Researcher: How can a binder cover exposed aromatic and aliphatic side chains while also accommodating a cluster of carboxylates? That is the problem at this site on a bacterial nucleotidyltransferase domain-containing protein.

The target sequence is: MHRILTDNMDKIKVLCIRHNVKSLHAFGSVCTDKFDINSDIDLLISFKPMNYAEYGDTYFELAEKFEFLFKRPVDLITDKSLSNPYFIESVNLTKIPVYEA

The starting nanobody, numbered sequentially rather than by an antibody scheme, is: QVQLQESGGGLVQAGGSLRLSCAASRSISRRYIMNWYRQPPGMQRELVATILSSGLPFYADSVKGRFTISRDRARNTVYLQMNSLKPEDTGVYYCNALANFAIDPSDYGYWGQGTQVTVSS

Predicted complex (target, then binder):
């Protein structure tokens, strides 16, 4: 697991708890030797049940706070967006658990 | 509302190349997964390639090594470079934008009108 994740783990956990996160995984370049100063962070997220009115604010606030924390763009993708089988296959082979409620 | 417009299709001989473009009417680069699908004659639409806002690409096995998906965030445009084309690559190619933040399988984003690619023997 890359230092950008492990060095920030306590802050990541606090953000996940505050934003009703069920699970968070990293995938893409942050899980490989290819991660560099120009790399975005790719995260796969699942939320605990919440009402529809709260969801939009919760998602976008969390995405913004992760970008502030990591000082780079964050591609925060929900498990519901995993309808693409090629994306699903690649993510499942390479993902690393970061947070589990 | 996001509108997607494909271009760059045409008739090409087997072994040739085409570059498809998908222009978006507004910025979608940070919140959408961009896909290329194709519909071969008489068949269902199938996924060809995907690119995340991070630039991370994914390909169907049938096109791996021959096709390259890329995106230009400044121009809100996604490209599909298709090399070593085969007759089986013939079909209508569609651009699709799928929201990163989908909460329901029916929360799919936007589709273009399609561009025809015909590869002759």
């Amino acid at each position: 697991m890359h230092r950008i994740l492990t060095d920030n783990m306590d802050k990541i956990k606090v953000l996940c708890i505050r934003h009703n996160v069920k699970s968070l995984h990293a995938f893409g370049s942050v899980c490989t030797d290819k991660f560099d100063i120009n790399s975005d962070i790719d995260l796969l997220i699942s939320f605990k049940p919440m009402n529809y009115a709260e969801y939009g604010d919760t998602y976008f606030e969390l995405a913004e706070k992760f970008e502030f924390l990591f000082k780079r763009p964050v591609d925060l993708i929900t498990d519901k967006s995993l309808s693409n089988p090629y994306f699903i296959e690649s993510v499942n082979l390479t993902k690393i658990p970061v947070y589990e409620a | 509302q996001v509108q997607l417009q494909e271009s760059g299709g045409g008739l090409v001989q087997a072994g040739g190349s085409l570059r498809l473009s998908c222009a978006a009417s507004r910025s979608i680069s940070r919140r959408y997964i961009m896909n290329w699908y194709r519909q071969p004659p008489g068949m269902q639409r199938e996924l060809v390639a995907t690119i995340l806002s991070s630039g991370l690409p994914f390909y169907a096995d049938s096109v791996k090594g021959r096709f390259t998906i890329s995106r230009d965030r400044a121009r809100n445009t996604v490209y599909l470079q298709m090399n070593s084309l085969k007759p089986e690559d013939t079909g209508v190619y569609y651009c699709n934008a799928l929201a990163n933040f989908a909460i329901d399988p029916s929360d799919y984003g936007y589709w273009g009108q399609g561009t025809q690619v015909t590869v002759s023997s």

Modeller: The structures and binding outcomes here all come from computation, not measurement. Each variant is compared with the parent sequence, meaning the best design so far. Substitutions are always in the nanobody.

Researcher: Take p.Leu98Lys with p.Asn100Asp, in CDR3. Leu98 grazes target Ser81 and Ser83, while Asn100 packs against target Ile77 and hydrogen-bonds to Thr78 and Ser81.

Modeller: Predicted affinity is lower, and no reliable pose emerges. Burying new charges may be costly here, though either substitution could be responsible.

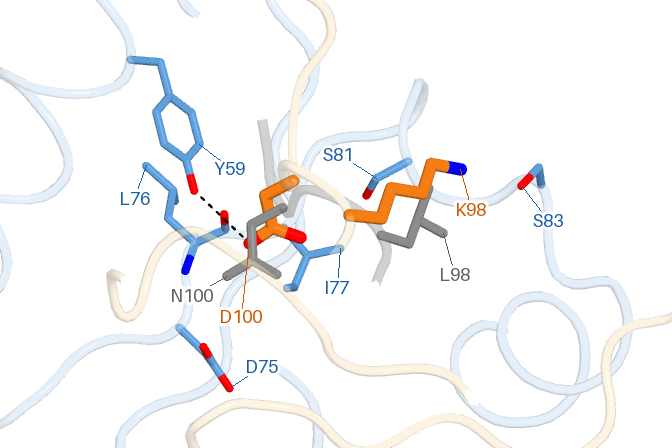
Substitutions p.Leu98Lys and p.Asn100Asp near target Ile77 and Ser81, with old side chains gray, new ones orange and target residues blue. The close-ups each come from a single predicted structure, whose polar contacts are dashed; the discussion ignores those that don't recur across predictions.

Researcher: What about p.Phe101Gly with p.Ile103Pro? Phe101 rests on target Tyr59 and Phe60, its backbone bonding to Tyr55. Ile103 lies against target Tyr52 and Tyr55.

Modeller: The pair underperforms in silico, with no dependable placement. Glycine loosens a backbone and proline constrains it, so CDR3 may change shape.

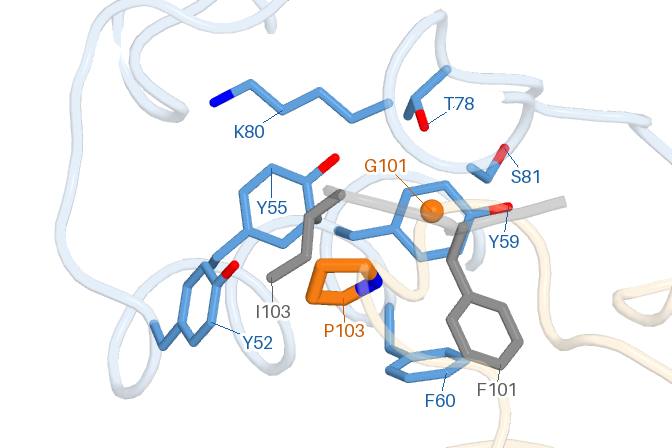
Substitutions p.Phe101Gly and p.Ile103Pro beside target Tyr52, Tyr55, Tyr59 and Phe60.

Researcher: Now p.Phe101Gly comes with p.Ile103Arg and p.Leu52Ile. In CDR2, Leu52 contacts target Phe27, Ile77 and Phe87.

Modeller: This is a predicted gain and becomes the parent sequence. Ile52 keeps those hydrophobic partners, Arg103 lies along both target tyrosines, and Gly101 retains the backbone bond without the ring packing. Nanobody Ile33 and Ala102 now reach target Ser81, suggesting that the loops settle differently, but no single substitution can take the credit.

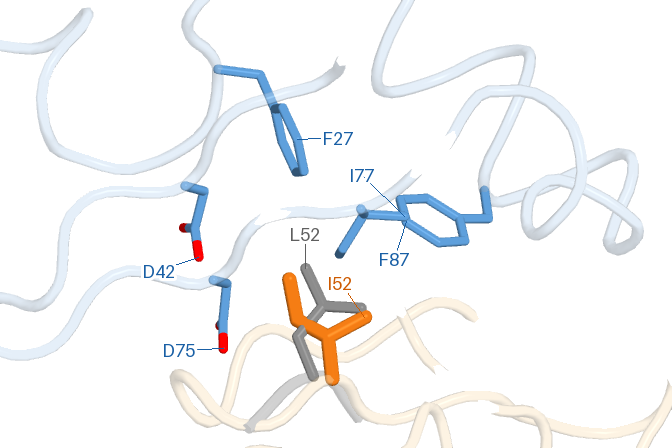
Substitution p.Leu52Ile among target Phe27, Ile77 and Phe87.

Researcher: And p.Ser54Asp with p.Tyr59Leu? Ser54 sits against target Asp40 and hydrogen-bonds to Asp42 and, through its backbone, Asp75. Nanobody Tyr59 only brushes target Tyr86.

Modeller: The predicted loss is large, and the pose becomes uncertain. A carboxylate among those aspartates would plausibly be repelled.

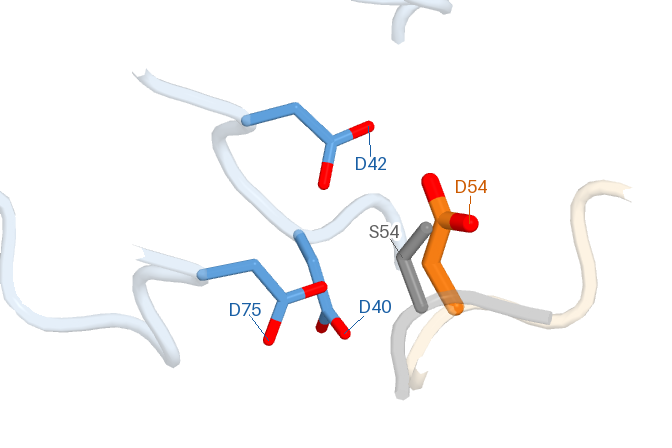
Substitution p.Ser54Asp beside target Asp40, Asp42 and Asp75.

Researcher: Suppose p.Tyr59Leu accompanies p.Phe58Val and p.Arg103Met. Phe58 covers target Phe87 and Ser90, and Arg103 meets target Tyr52 and Tyr55.

Modeller: The prediction is about level, so the parent sequence stays. Val58 packs against target Tyr86 and Phe87, Met103 keeps only Tyr55, and Leu59 has no lasting contact. Nanobody Arg30 also leaves target Pro73. Other hydrophobic side chains seem adequate here, which points to Asp54 as the previous variant's problem.

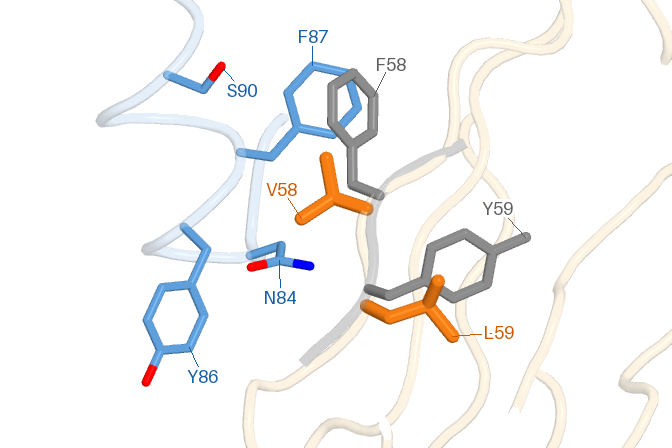
Substitutions p.Phe58Val and p.Tyr59Leu near target Tyr86, Phe87 and Ser90.

Researcher: What does p.Asp104Tyr do alone? Asp104 hardly reaches target Lys80.

Modeller: Predicted affinity is essentially unchanged, and it is not adopted. Tyr104 bonds to the backbone of target Met50 and packs against Tyr52 and Tyr55, but nanobody Arg103 loses target Tyr52. One contact may simply replace another.

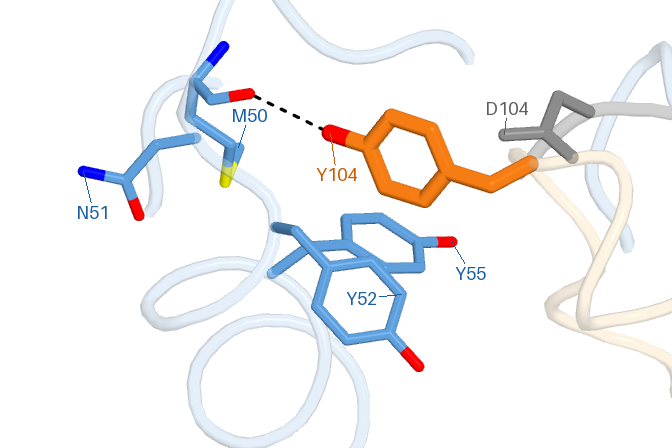
Substitution p.Asp104Tyr with target Met50, Tyr52 and Tyr55.

Researcher: Consider p.Asn35Thr, p.Ser54Asp and p.Leu56Phe. Asn35 skims target Asn84, Ser54 bonds into the aspartate cluster, and Leu56 leans on target Phe27.

Modeller: That variant is predicted to bind much more weakly. Asp54 sits close to the like charges of target Asp40, Asp42 and Asp75. Thr35 and Phe56 make no stable contact, and nanobody Ile52 loses target Phe27 and Ile77. Repulsion may displace CDR2, though the other substitutions could contribute.

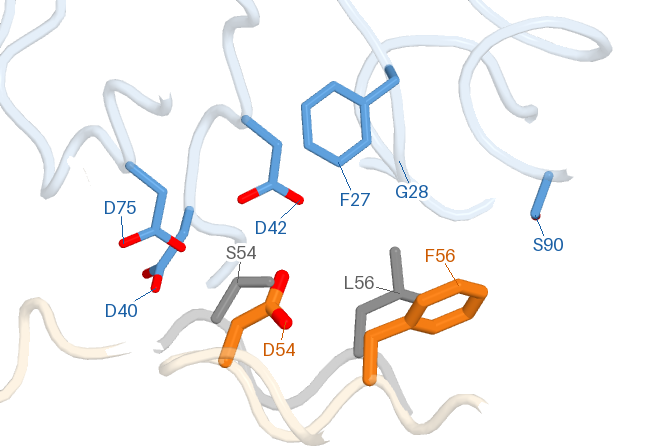
Substitutions p.Ser54Asp and p.Leu56Phe near target Phe27, Asp40, Asp42 and Asp75.

Researcher: How about p.Arg103Pro alone, where arginine lies along target Tyr52 and Tyr55?

Modeller: It comes out far behind in the prediction, without a credible pose. Isoleucine, arginine and methionine all pack here, whereas proline has little reach and restricts the backbone. That may also explain the earlier proline variant.

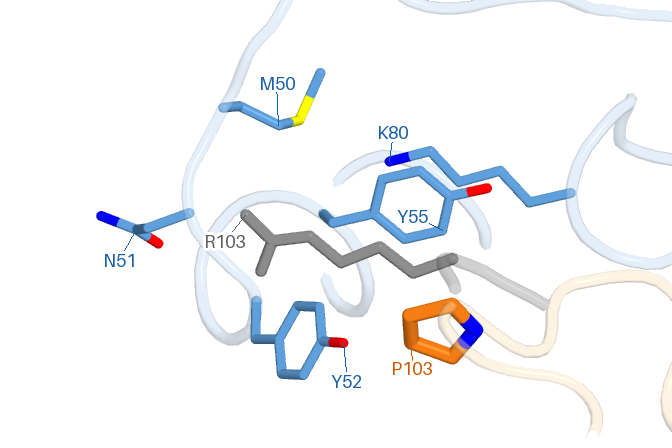
Substitution p.Arg103Pro beside target Tyr52 and Tyr55.

Researcher: And p.Tyr59Ser, replacing the ring that brushes target Tyr86?

Modeller: Predicted binding holds about steady, and the parent sequence stands. Ser59 makes no persistent contact, and nanobody Ile33 slips off target Ile77. With leucine also tolerated, this position appears peripheral.

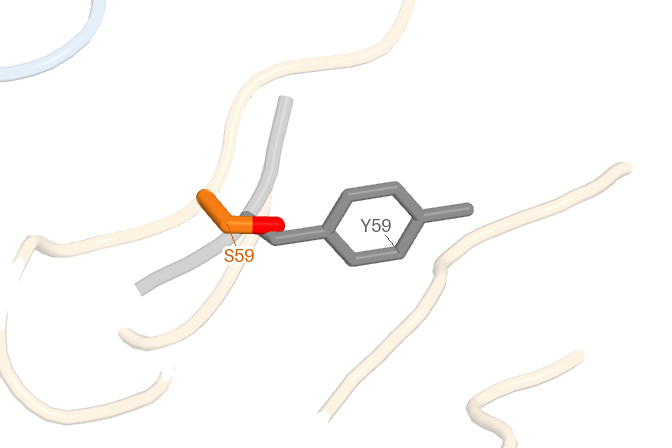
Substitution p.Tyr59Ser, with no target residue close enough to draw.

Researcher: Next come p.Thr50Asn, p.Leu56Ser and p.Ala99Leu. Thr50 hydrogen-bonds to target Asn84, Leu56 contacts target Phe27, and the Ala99 backbone bonds to target Ser81.

Modeller: Predicted affinity is much lower, with no trustworthy pose. Serine may leave target Phe27 uncovered, or leucine may crowd CDR3, but the effects cannot be separated.

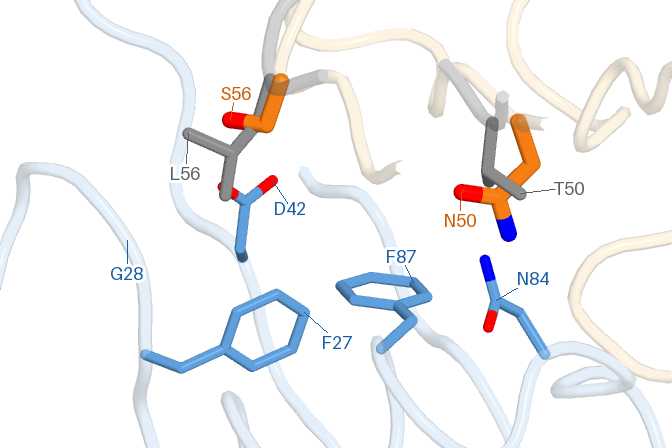
Substitutions p.Thr50Asn and p.Leu56Ser near target Phe27 and Asn84.

Researcher: What of p.Asn35Gln, p.Ile52Leu and p.Arg103Lys? Asn35 is at the fringe of target Asn84, Ile52 meets target Phe27, Ile77 and Phe87, and Arg103 meets the two tyrosines.

Modeller: Conservative as they look, together they bring a large predicted loss and an unresolved pose. The contacts do not explain it, especially since Leu52 packs in the starting design.

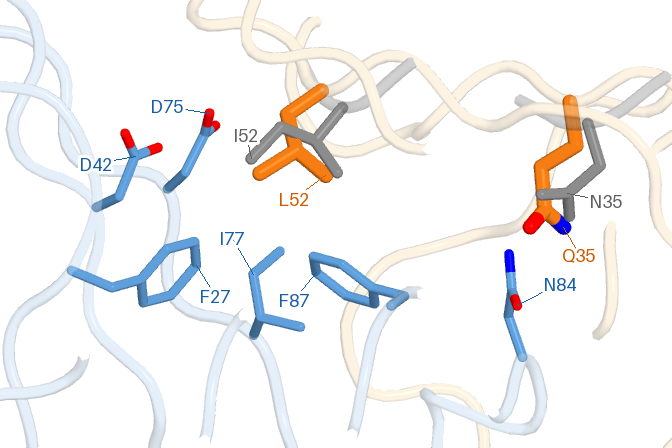
Substitutions p.Ile52Leu and p.Asn35Gln near target Phe27, Ile77, Asn84 and Phe87.

Researcher: Then p.Arg30Val, p.Ser54Ala and p.Leu98Gln? Arg30 forms a salt bridge with target Glu67 and touches Pro73, Ser54 bonds to target Asp42 and Asp75, and Leu98 now packs against target Ser81.

Modeller: This set underperforms badly in silico and cannot be placed reliably. Removing both a positive charge and a hydroxyl from an acidic surface is a plausible cause, though Gln98 may matter too.

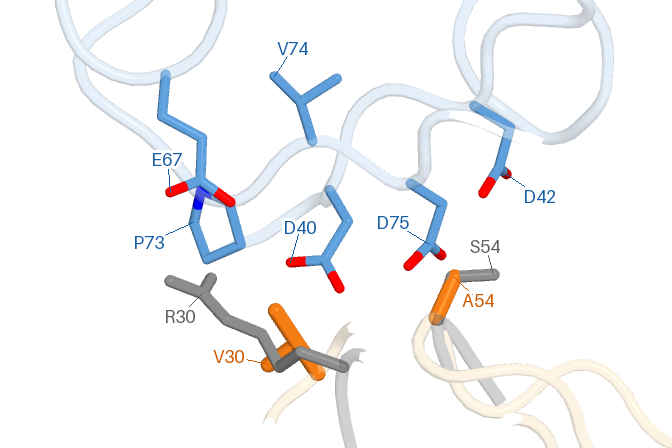
Substitutions p.Ser54Ala and p.Arg30Val near target Asp42, Glu67, Pro73 and Asp75.

Researcher: What if p.Ser53Gly joins p.Asp104Tyr? Ser53 hydrogen-bonds to target Asp75, and Asp104 grazes target Lys80.

Modeller: The pair is predicted to bind more tightly and becomes the parent sequence. Tyr104 again meets target Met50, Tyr52 and Tyr55, taking Tyr52 from nanobody Arg103. Gly53 only skirts target Asp40 and Asp75. Since the tyrosine alone is neutral, glycine seems to matter, by itself or in combination, perhaps by easing the CDR2 turn.

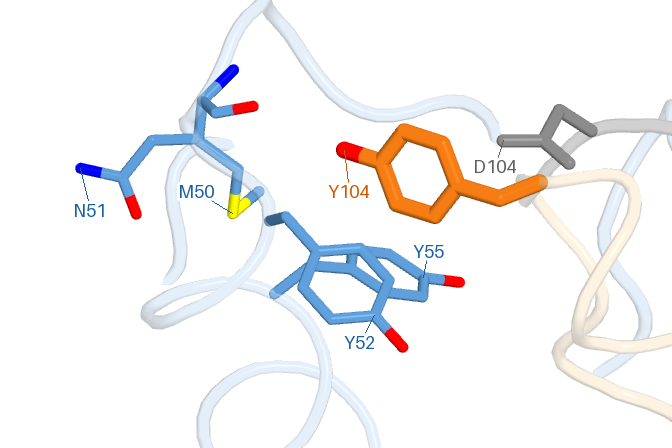
Substitution p.Asp104Tyr beside target Met50, Tyr52 and Tyr55.

Researcher: How does p.Ile52Val fare, given isoleucine's contacts with target Phe27, Ile77 and Phe87?

Modeller: It comes out behind in the prediction. Val52 keeps target Ile77 and Phe87 but loses Phe27, although nanobody Gly53 gains a backbone bond to target Asp75. One carbon shorter, valine probably underfills this hydrophobic patch.

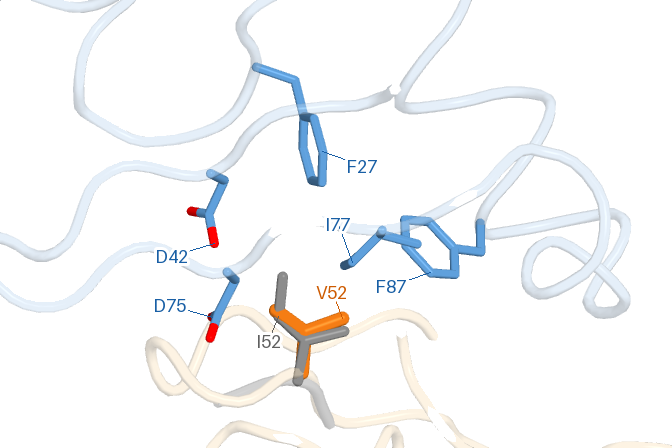
Substitution p.Ile52Val among target Phe27, Ile77 and Phe87.

Researcher: And p.Tyr108Asp, at a CDR3 position with no lasting target contact?

Modeller: It outperforms the parent sequence in silico and replaces it. Asp108 makes no steady contact either, and nanobody Tyr104 loses its bond to target Met50 and its packing on Tyr55. The contacts leave this gain unexplained.

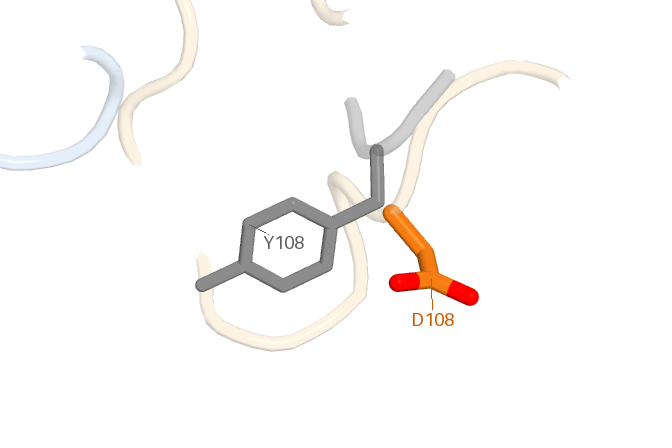
Substitution p.Tyr108Asp, with no target residue within drawing range.

Researcher: Take p.Gly53Ser, p.Leu56Gln and p.Leu98Asp. Gly53 skirts target Asp40 and Asp75, Leu56 covers target Phe27, and Leu98 rests on target Ser81.

Modeller: Predicted affinity is far lower, and no convincing pose remains. Making both leucines polar may sacrifice packing, though the return to Ser53 could also cost something.

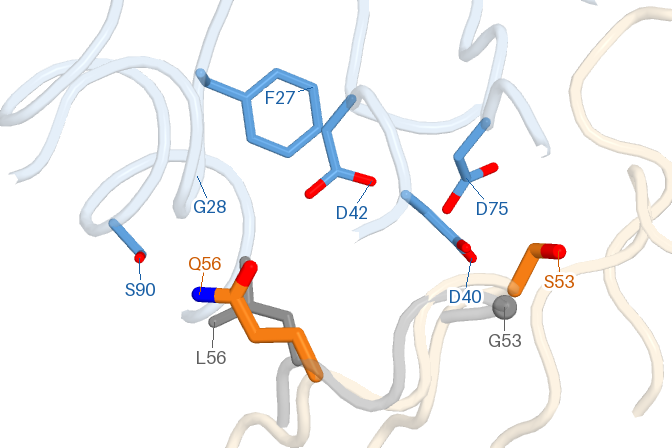
Substitutions p.Leu56Gln and p.Gly53Ser near target Phe27, Asp40 and Asp75.

Researcher: Which design is best overall?

Modeller: The one carrying p.Leu52Ile, p.Ser53Gly, p.Phe101Gly, p.Ile103Arg, p.Asp104Tyr and p.Tyr108Asp. It is predicted to bind far more tightly than the start, with a confidently modelled interface.

Its sequence is: QVQLQESGGGLVQAGGSLRLSCAASRSISRRYIMNWYRQPPGMQRELVATIIGSGLPFYADSVKGRFTISRDRARNTVYLQMNSLKPEDTGVYYCNALANGARYPSDDGYWGQGTQVTVSS

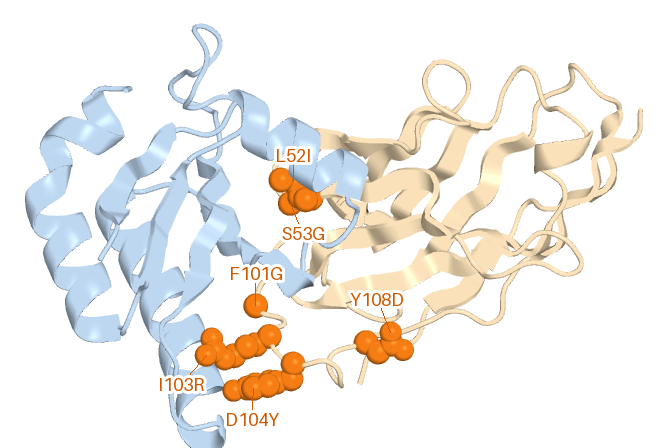
The final complex, with the target pale blue, the nanobody pale orange and side chains differing from the start as orange spheres.

Researcher: So what does this target want from a binder?

Modeller: The predictions favor hydrophobic cover for target Phe27, Ile77 and Phe87, supplied by nanobody Ile33, Ile52, Leu56 and Phe58. The target's aspartates suit donors and positive charge: nanobody Ser54 bonds to Asp42 and Asp75, while nanobody Arg30 ends up paired with Asp40 and Asp75.

In CDR3, residues 99 to 102 form backbone bonds to target Tyr55, Thr78 and Ser81. A long side chain at 103 covers target Tyr55, and Tyr104 meets target Tyr52. The favored design also has glycines at 53 and 101 and aspartate at 108, for less certain reasons.

In the nanobody, the predictions argue against proline at 103, valine at 52 and aspartate at 54. They also discourage polar replacements for Leu56 and Leu98, although those appear only alongside other substitutions.